Q: The target is profilin, from eutherian mammals, and the binder is a 63-residue minibinder.
Target sequence: MSHLQTLLLDTLLGTKHVDSAALIKLQERSLCVASPGFNVMPSDVRTLVNGFAKNPLQTRREGLYFREKDYKCVRADDYSLYAKNENTGVVVVKTHLYLLVATYTEGMYPSVCVEATEKLGEYLRKKGS
Starting binder sequence, the first parent sequence: SIEEVEEFFDKGFELLLKIYFKLIEELGEEEKEKASKIFKKIFKIFDKEYEFFKKLAKEEEEQ

Predicted starting complex, target first:
């Protein structure tokens, strides 16, 4: 497990407003690493990767079925996808090589989860990742 | 070396982000706004230093 991958997940979880996190390899369409207990199935990986391949407006209309839950898409563009179901949510940020995935749940601030995920995604892009 | 620069800035970024979010948790709403603006500038400086040191390391390897 690379030092950078571990550092990213620890940073997200350390905010106390991220319940689970994962890194997905875009080209390979596969899970790279996930926080303990975050079970991301191959079908979930395909769902997230395809969410960025589609037109963002189509993603906003269709929502996101992820890990056996239907999430309403709150925002979708070429680089980010935010979706929520009641007090839970999924934040996905696209970089050159990865999708960075973070979730939040009851008692967590969605804005903190979003900002942390976006800042890490921006940093990854500056590294060429 | 470029690897040393990458490792230094990876750890620096993690620390900077942890400090930022801990500070925001402790502040009132008006103070959060001020802190957010200050840290936005700090992250910009961080990015500029990162690019600068990457260039230096690259130039040293290209003798």
């Amino acid at each position: 497990m690379s030092h950078l991958q571990t550092l990213l997940l620890d940073t997200l979880l350390g905010t106390k407003h991220v319940d689970s996190a994962a890194l997905i390899k875009l080209q390979e369409r596969s899970l790279c690493v996930a926080s303990p207990g975050f079970n991301v199935m191959p079908s979930d990986v395909r769902t997230l990767v395809n969410g960025f391949a589609k037109n963002p407006l189509q993603t906003r209309r269709e929502g996101l079925y992820f890990r056996e839950k239907d999430y309403k898409c709150v925002r979708a563009d070429d680089y980010s996808l935010y979706a929520k179901n009641e007090n839970t949510g999924v934040v996905v940020v696209k970089t050159h090589l990865y999708l960075l995935v973070a979730t939040y749940t009851e008692g967590m601030y969605p804005s903190v989860c979003v900002e942390a995920t976006e800042k890490l995604g921006e940093y990854l892009r500056k590294k060429g990742s | 070396s470029i690897e040393e620069v990458e490792e230094f800035f990876d750890k620096g970024f993690e620390l900077l982000l942890k400090i930022y979010f801990k500070l925001i948790e402790e502040l009132g709403e008006e103070e959060k706004e001020k802190a957010s603006k200050i840290f936005k500038k700090i992250f910009k400086i961080f990015d500029k230093e990162y690019e600068f040191f990457k260039k230096l390391a690259k130039e040293e390897e290209e003798q």
Every structure and every effect discussed here is computed by a structure prediction model, and binding itself has not been measured. Take the mutant F13->L + Y50->I. In the parent sequence, F13 on the binder's first helix packs against profilin's K119, L120 and Y123, while Y50 on the second helix packs against Y123 and K127. Does this pair strengthen the binding of the binder to the target?

A: No, binding is predicted to get much weaker. The model finds no reliable placement for the mutant, so there are no new contacts to read. Both mutations remove an aromatic ring near Y123, which may be the problem, but the pair cannot show which one matters more. The parent sequence stays as it was.

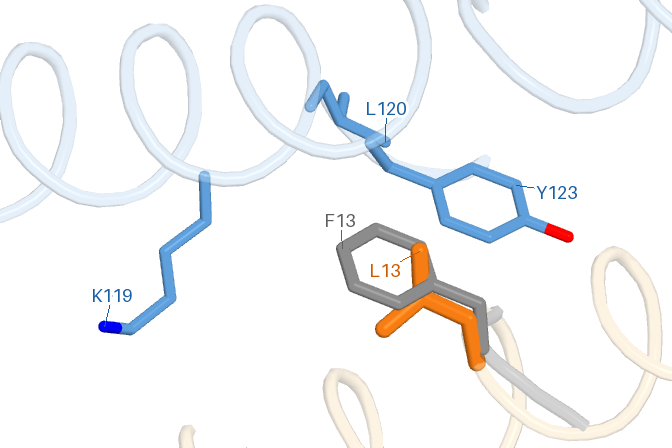
Close-up of F13->L, laid onto the parent's pose, with the old side chain in gray, the new one in orange and profilin's K119, L120 and Y123 in blue. Throughout, dashed lines are the polar contacts of just the one model drawn; the text follows the consensus of the predictions, so the two can differ.

Q: Next is L17->F, one turn further along helix 1. L17 packs against profilin's T11, K119 and L120. What is the expected binding outcome relative to the parent sequence?

A: Likely strongly impaired, by the model's estimate. Again the complex has no dependable pose. Phenylalanine is larger than leucine, so a plausible reading is that this spot lacks room for the ring. L17 is kept.

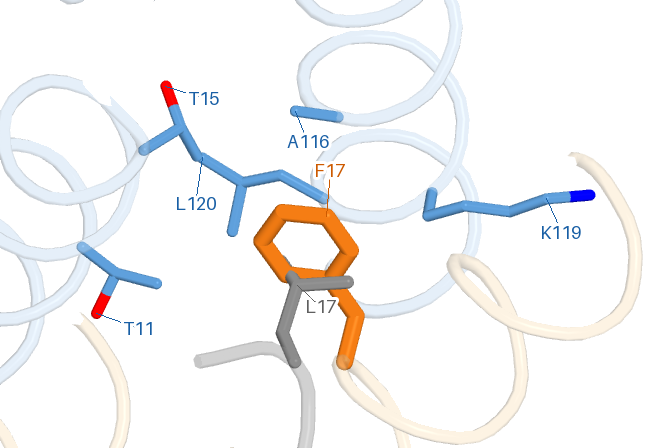
Close-up of L17->F with profilin's T11, T15, A116, K119 and L120.

Q: Now Y20->M + Y50->W. Y20, on helix 1, hydrogen-bonds to profilin's E115 and packs on E115 and K119. Y50, on helix 2, lies against Y123 and K127. How does this mutant alter the interaction between the binder and the target?

A: The interaction is predicted to be diminished, and the model cannot place the mutant with confidence. Methionine has no hydroxyl to hydrogen-bond with E115, and tryptophan is bulkier than tyrosine. Either change could contribute; the pair does not separate them. The parent sequence carries on unchanged.

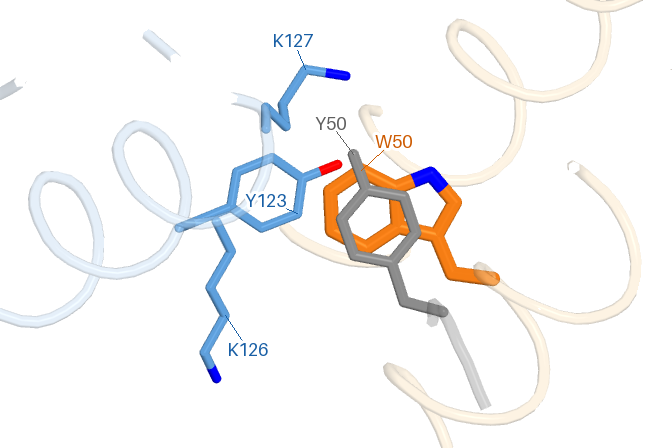
Close-up of Y50->W, one of this mutant's two mutations, with profilin's Y123, K126 and K127.

Q: Does F46->M strengthen binding? F46 sits on helix 2 and packs against profilin's Y123.

A: No, binding is predicted to get weaker, with no trustworthy pose for the complex. Methionine is still hydrophobic but not aromatic, so the likely loss is the ring beside Y123. F46 stays.

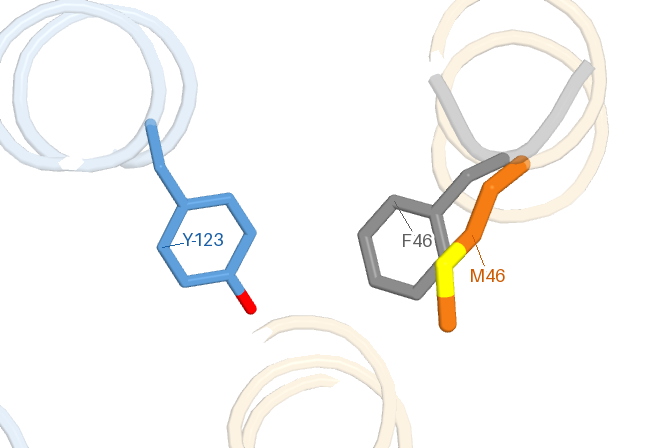
Close-up of F46->M, laid onto the parent's pose, with profilin's Y123.

Q: What is the expected outcome of D10->W relative to the parent sequence? D10, on helix 1, forms a salt bridge with profilin's K127 and a hydrogen bond with Y123. Its backbone also hydrogen-bonds to Y123.

A: Likely impaired by a wide margin, according to the prediction. No settled pose emerges. Tryptophan carries no charge, so it cannot replace the salt bridge to K127, and it is also far larger than aspartate. D10 remains in the parent sequence.

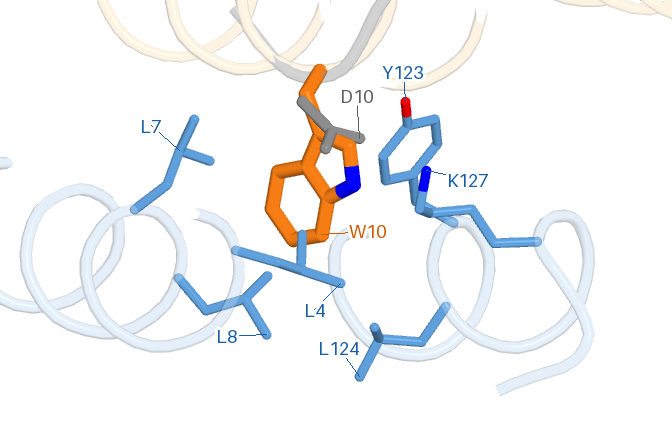
Close-up of D10->W, laid onto the parent's pose, with profilin's L4, L7, L8, Y123, L124 and K127.

Q: How does F9->W, just before D10, alter the interaction? The contact listed for F9 is a hydrogen bond from its backbone to profilin's Y123.

A: The interaction is predicted to be diminished, and the mutant's pose is too uncertain to interpret. A backbone hydrogen bond does not depend directly on the side chain, so the contacts alone do not explain the loss. Tryptophan's extra bulk is one possible cause. F9 is retained.

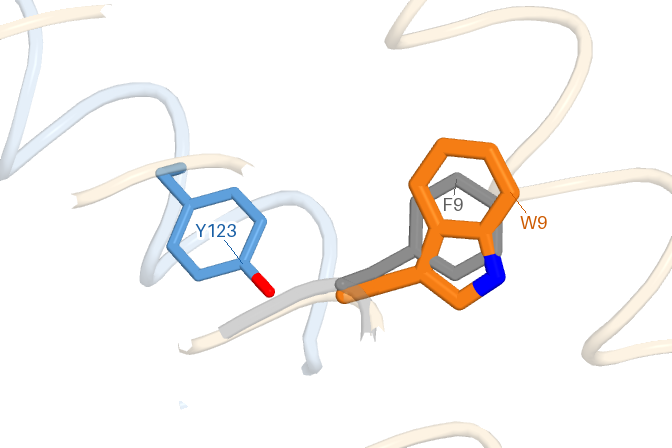
Close-up of F9->W with profilin's Y123.

Q: Does F21->E + E25->F strengthen binding? Both residues are on helix 1. F21 packs against profilin's T15, V112, E115 and A116, and E25 hydrogen-bonds to H17.

A: No, the model predicts weaker binding, again without a confident arrangement. E21 would bring a negative charge towards E115, and F25 cannot make the side-chain hydrogen bond to H17. Both are reasonable suspects, and neither can be singled out. The parent sequence does not change.

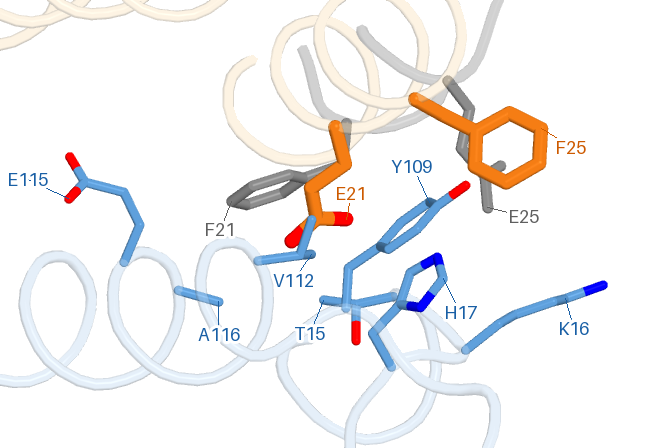
Close-up of F21->E and E25->F with profilin's T15, K16, H17, Y109, V112, E115 and A116.

Q: What is expected of L17->R + Y50->F relative to the parent sequence? L17 packs on profilin's T11, K119 and L120, and Y50 on Y123 and K127.

A: Likely impaired, and heavily so in the model's ranking. The complex has no clear pose. Arginine puts a positive charge near K119 where a hydrophobic side chain had been, which could well be unfavorable. Y50->F removes only a hydroxyl, but its share of the effect is unknown. Neither mutation is adopted.

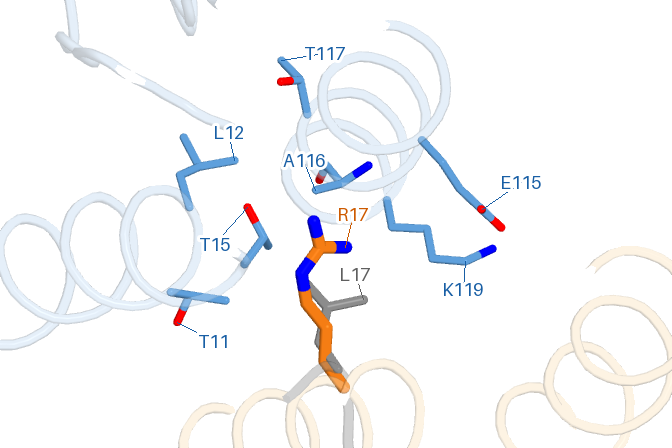
Close-up of L17->R, laid onto the parent's pose, with profilin's T11, L12, T15, E115, A116, T117 and K119.

Q: How does Y50->D, made alone, alter the interaction? The tyrosine packs against profilin's Y123 and K127.

A: The interaction is predicted to be greatly diminished, and no reliable pose is found. Aspartate could in principle attract K127, but it is small and has no ring to set against Y123. The prediction suggests that charge does not make up for the lost aromatic surface. Y50 is kept.

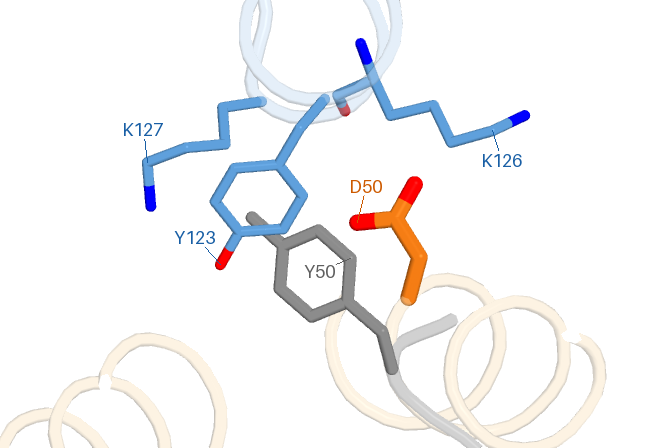
Close-up of Y50->D, laid onto the parent's pose, with profilin's Y123, K126 and K127.

Q: Does F9->L strengthen binding? As before, F9's listed contact is its backbone hydrogen bond to profilin's Y123.

A: No, binding is predicted to get much weaker, and the pose is unresolved. The listed contact does not account for this either. Since the larger tryptophan was also predicted to weaken binding, the size and shape of phenylalanine may matter here. The parent sequence still has F9.

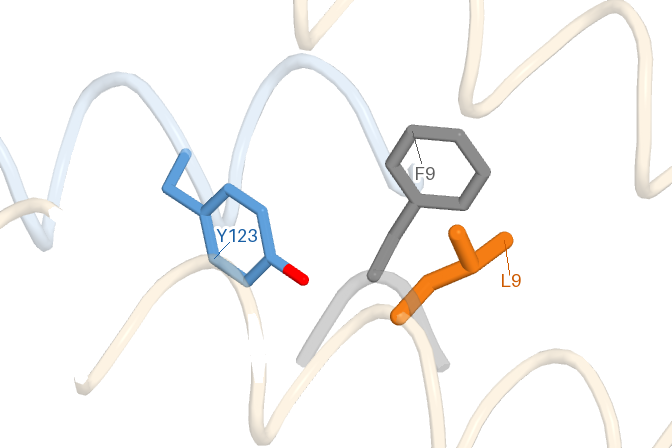
Close-up of F9->L with profilin's Y123.

Q: What is the expected outcome of F21->I relative to the parent sequence? F21 packs against profilin's T15, V112, E115 and A116.

A: Likely comparable, on the model's ranking. This mutant has a readable pose: I21 still packs on T15 and V112 but no longer on E115 or A116. Elsewhere, the salt bridge between the binder's D47 and profilin's K126 disappears. Contacts are lost and none are gained, yet the two designs rank nearly level, so the contacts do not explain the result. The mutation is not carried forward.

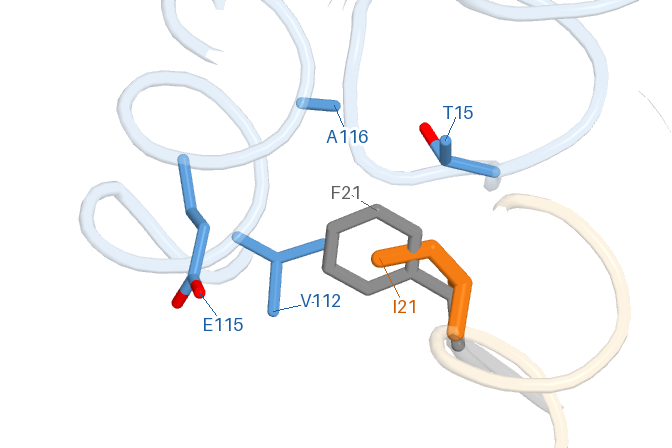
Close-up of F21->I with profilin's T15, V112, E115 and A116.

Q: How does F21->A alter the interaction, starting from the same phenylalanine and the same four neighbors?

A: The interaction is predicted to be greatly enhanced. A21 itself touches only T15, but nearby binder residues gain contacts: F13 with T11, L17 with A116, and Y20 with V112. There are costs too, as L17 leaves K119, Y20 loses its hydrogen bond to E115, and D47 loses its salt bridge with K126. A likely reason is that the small side chain lets its neighbors sit better against profilin. The parent sequence now carries A21.

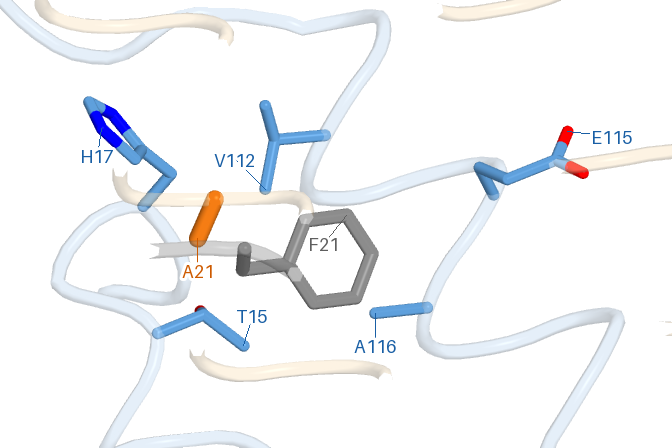
Close-up of F21->A with profilin's T15, H17, V112, E115 and A116.

Q: Does D10->Q strengthen binding in this new parent? D10 makes a salt bridge with profilin's K127 and hydrogen-bonds to Y123 through both side chain and backbone.

A: No, binding is predicted to be much weaker, and the pose is not dependable. Glutamine is polar but uncharged, so it cannot form the salt bridge to K127. The result for tryptophan fits the same inference. D10 stays.

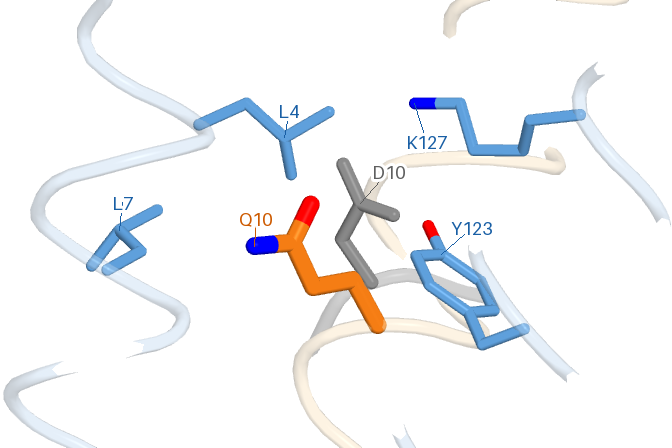
Close-up of D10->Q with profilin's L4, L7, Y123 and K127.

Q: What is expected of E14->I + K40->D relative to the parent sequence? E14, on helix 1, packs on profilin's T11. K40, on helix 2, has only marginal contact with E115.

A: Likely improved, the model indicates. I14 packs on L7, D10 and T11, a broader contact that suits a hydrophobic side chain beside L7. D40 forms a salt bridge with K119, although it also lies close to the like-charged E115. The gain belongs to the pair, since neither mutation is tested alone. Both join A21 in the parent sequence.

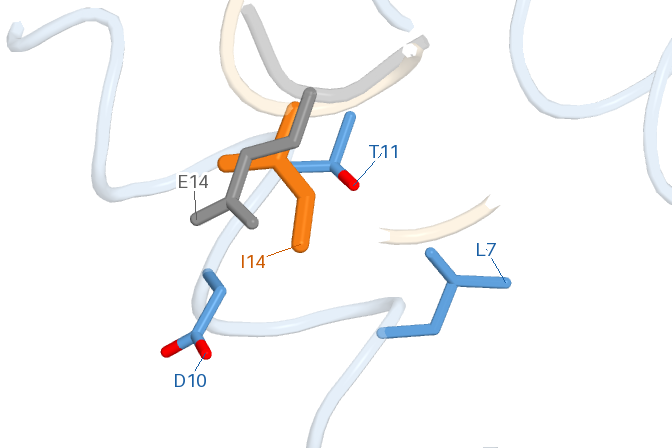
Close-up of E14->I with profilin's L7, D10 and T11.

Q: How does D47->F alter the interaction? D47, on helix 2, packs on profilin's K126 and sits close to E122, which has the same charge.

A: The interaction is predicted to be enhanced. F47 packs on K119, E122, Y123 and K126, while I24 gains contact with Y109 and E51 with K126. Replacing a negative charge near E122 with a large hydrophobic ring probably helps. The parent sequence now has I14, A21, D40 and F47.

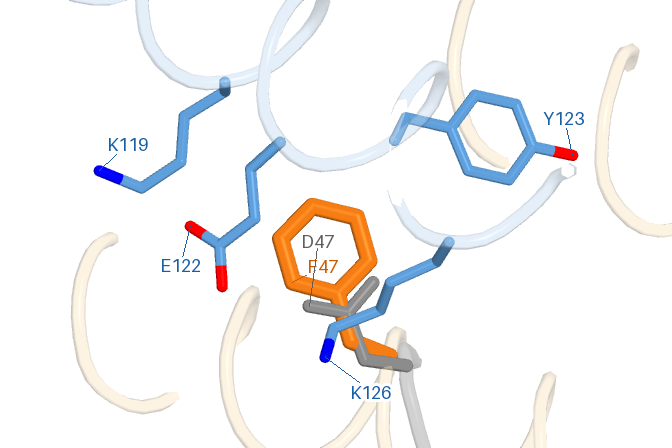
Close-up of D47->F with profilin's K119, E122, Y123 and K126.

Q: Does F13->Q + F47->H strengthen binding? F13 packs on profilin's T11, K119, L120 and Y123, and F47 on K119, E122, Y123 and K126.

A: No, binding is predicted to get weaker. The side chain of Q13 hydrogen-bonds to the backbone of K119 and packs on Y123, but the packing on T11 and L120 is gone. H47 keeps E122, Y123 and K126 and loses K119. F9 gains packing on Y123 as F46 loses it. Two more polar side chains probably bury less hydrophobic surface, though the blame cannot be divided. Both phenylalanines stay.

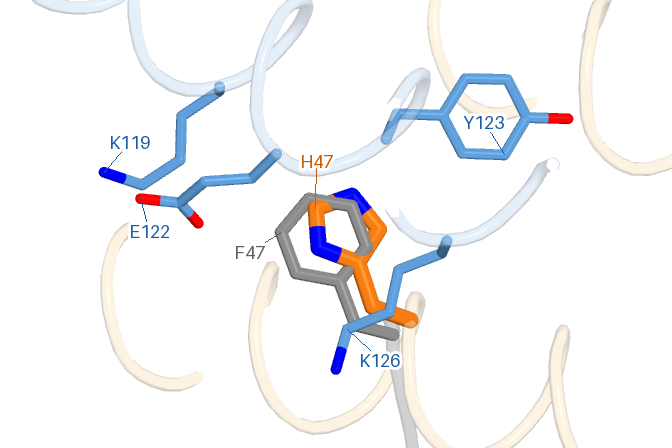
Close-up of F47->H with profilin's K119, E122, Y123 and K126.

Q: What is the expected outcome of S36->F relative to the parent sequence? S36, on helix 2, has no steady contact with profilin.

A: Likely comparable, as modelled. F36 packs on E115, but a hydrophobic ring against a charged residue may add little. S36 is kept.

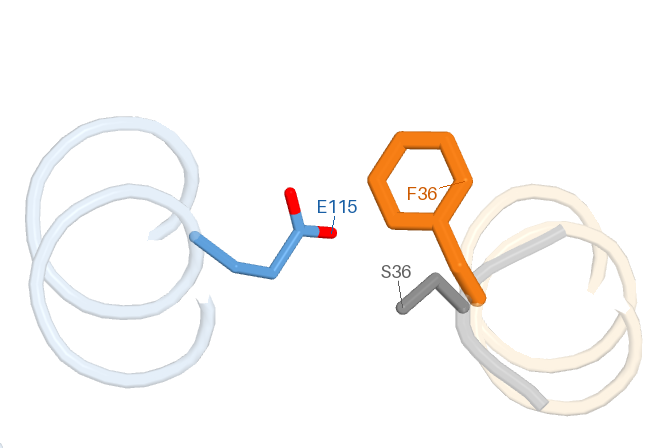
Close-up of S36->F with profilin's E115.

Q: Which design stands as the overall best, and what is its sequence?

A: It is the starting sequence with E14->I, F21->A, K40->D and D47->F, and its binding is predicted to be far stronger than the start's.
Final binder sequence: SIEEVEEFFDKGFILLLKIYAKLIEELGEEEKEKASKIFDKIFKIFFKEYEFFKKLAKEEEEQ

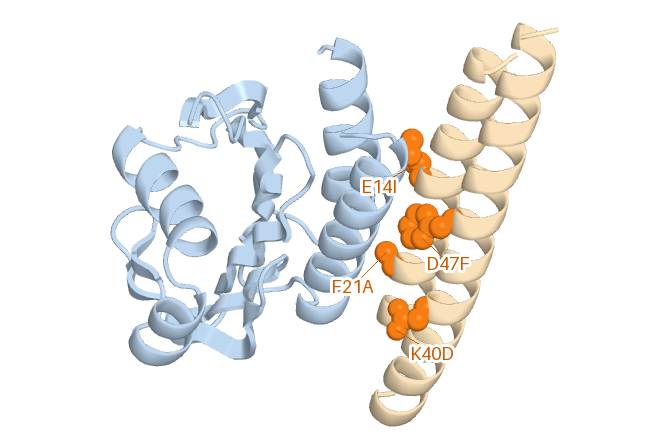
The whole final complex, with profilin in pale blue, the binder in pale orange and the side chains that differ from the start as orange spheres.

Q: What, then, does this target want from a binder?

A: The predictions favor an aromatic cluster around profilin's Y123. F46 and Y50 are each disfavored when changed alone to a non-aromatic residue, and F47 improves on aspartate. F13 probably belongs with them, but it was only changed alongside other residues. F9 appears to need phenylalanine itself, for reasons the contacts leave open.

Beside that cluster, position 10 favors a negative charge facing K127: neither an uncharged polar residue nor a large aromatic one substitutes for aspartate. E6 also pairs with K127 in the final model, though it is untested.

Along helix 1, the predictions favor leucine at 17, where phenylalanine fares badly; arginine does too, but only in a pair. They favor a small residue at 21, where alanine far outranks phenylalanine and isoleucine does not. Isoleucine at 14, near L7 and T11, and aspartate at 40, near K119, look promising together, with their separate shares unknown. Y20 and E25 make plausible polar contacts, but their own importance is unresolved.

What to avoid follows from this: bulk at 17 or 21, loss of charge at 10, loss of aromatic rings near Y123, and negative charge near E122. Nor does an added contact guarantee a gain, as phenylalanine at 36 suggests.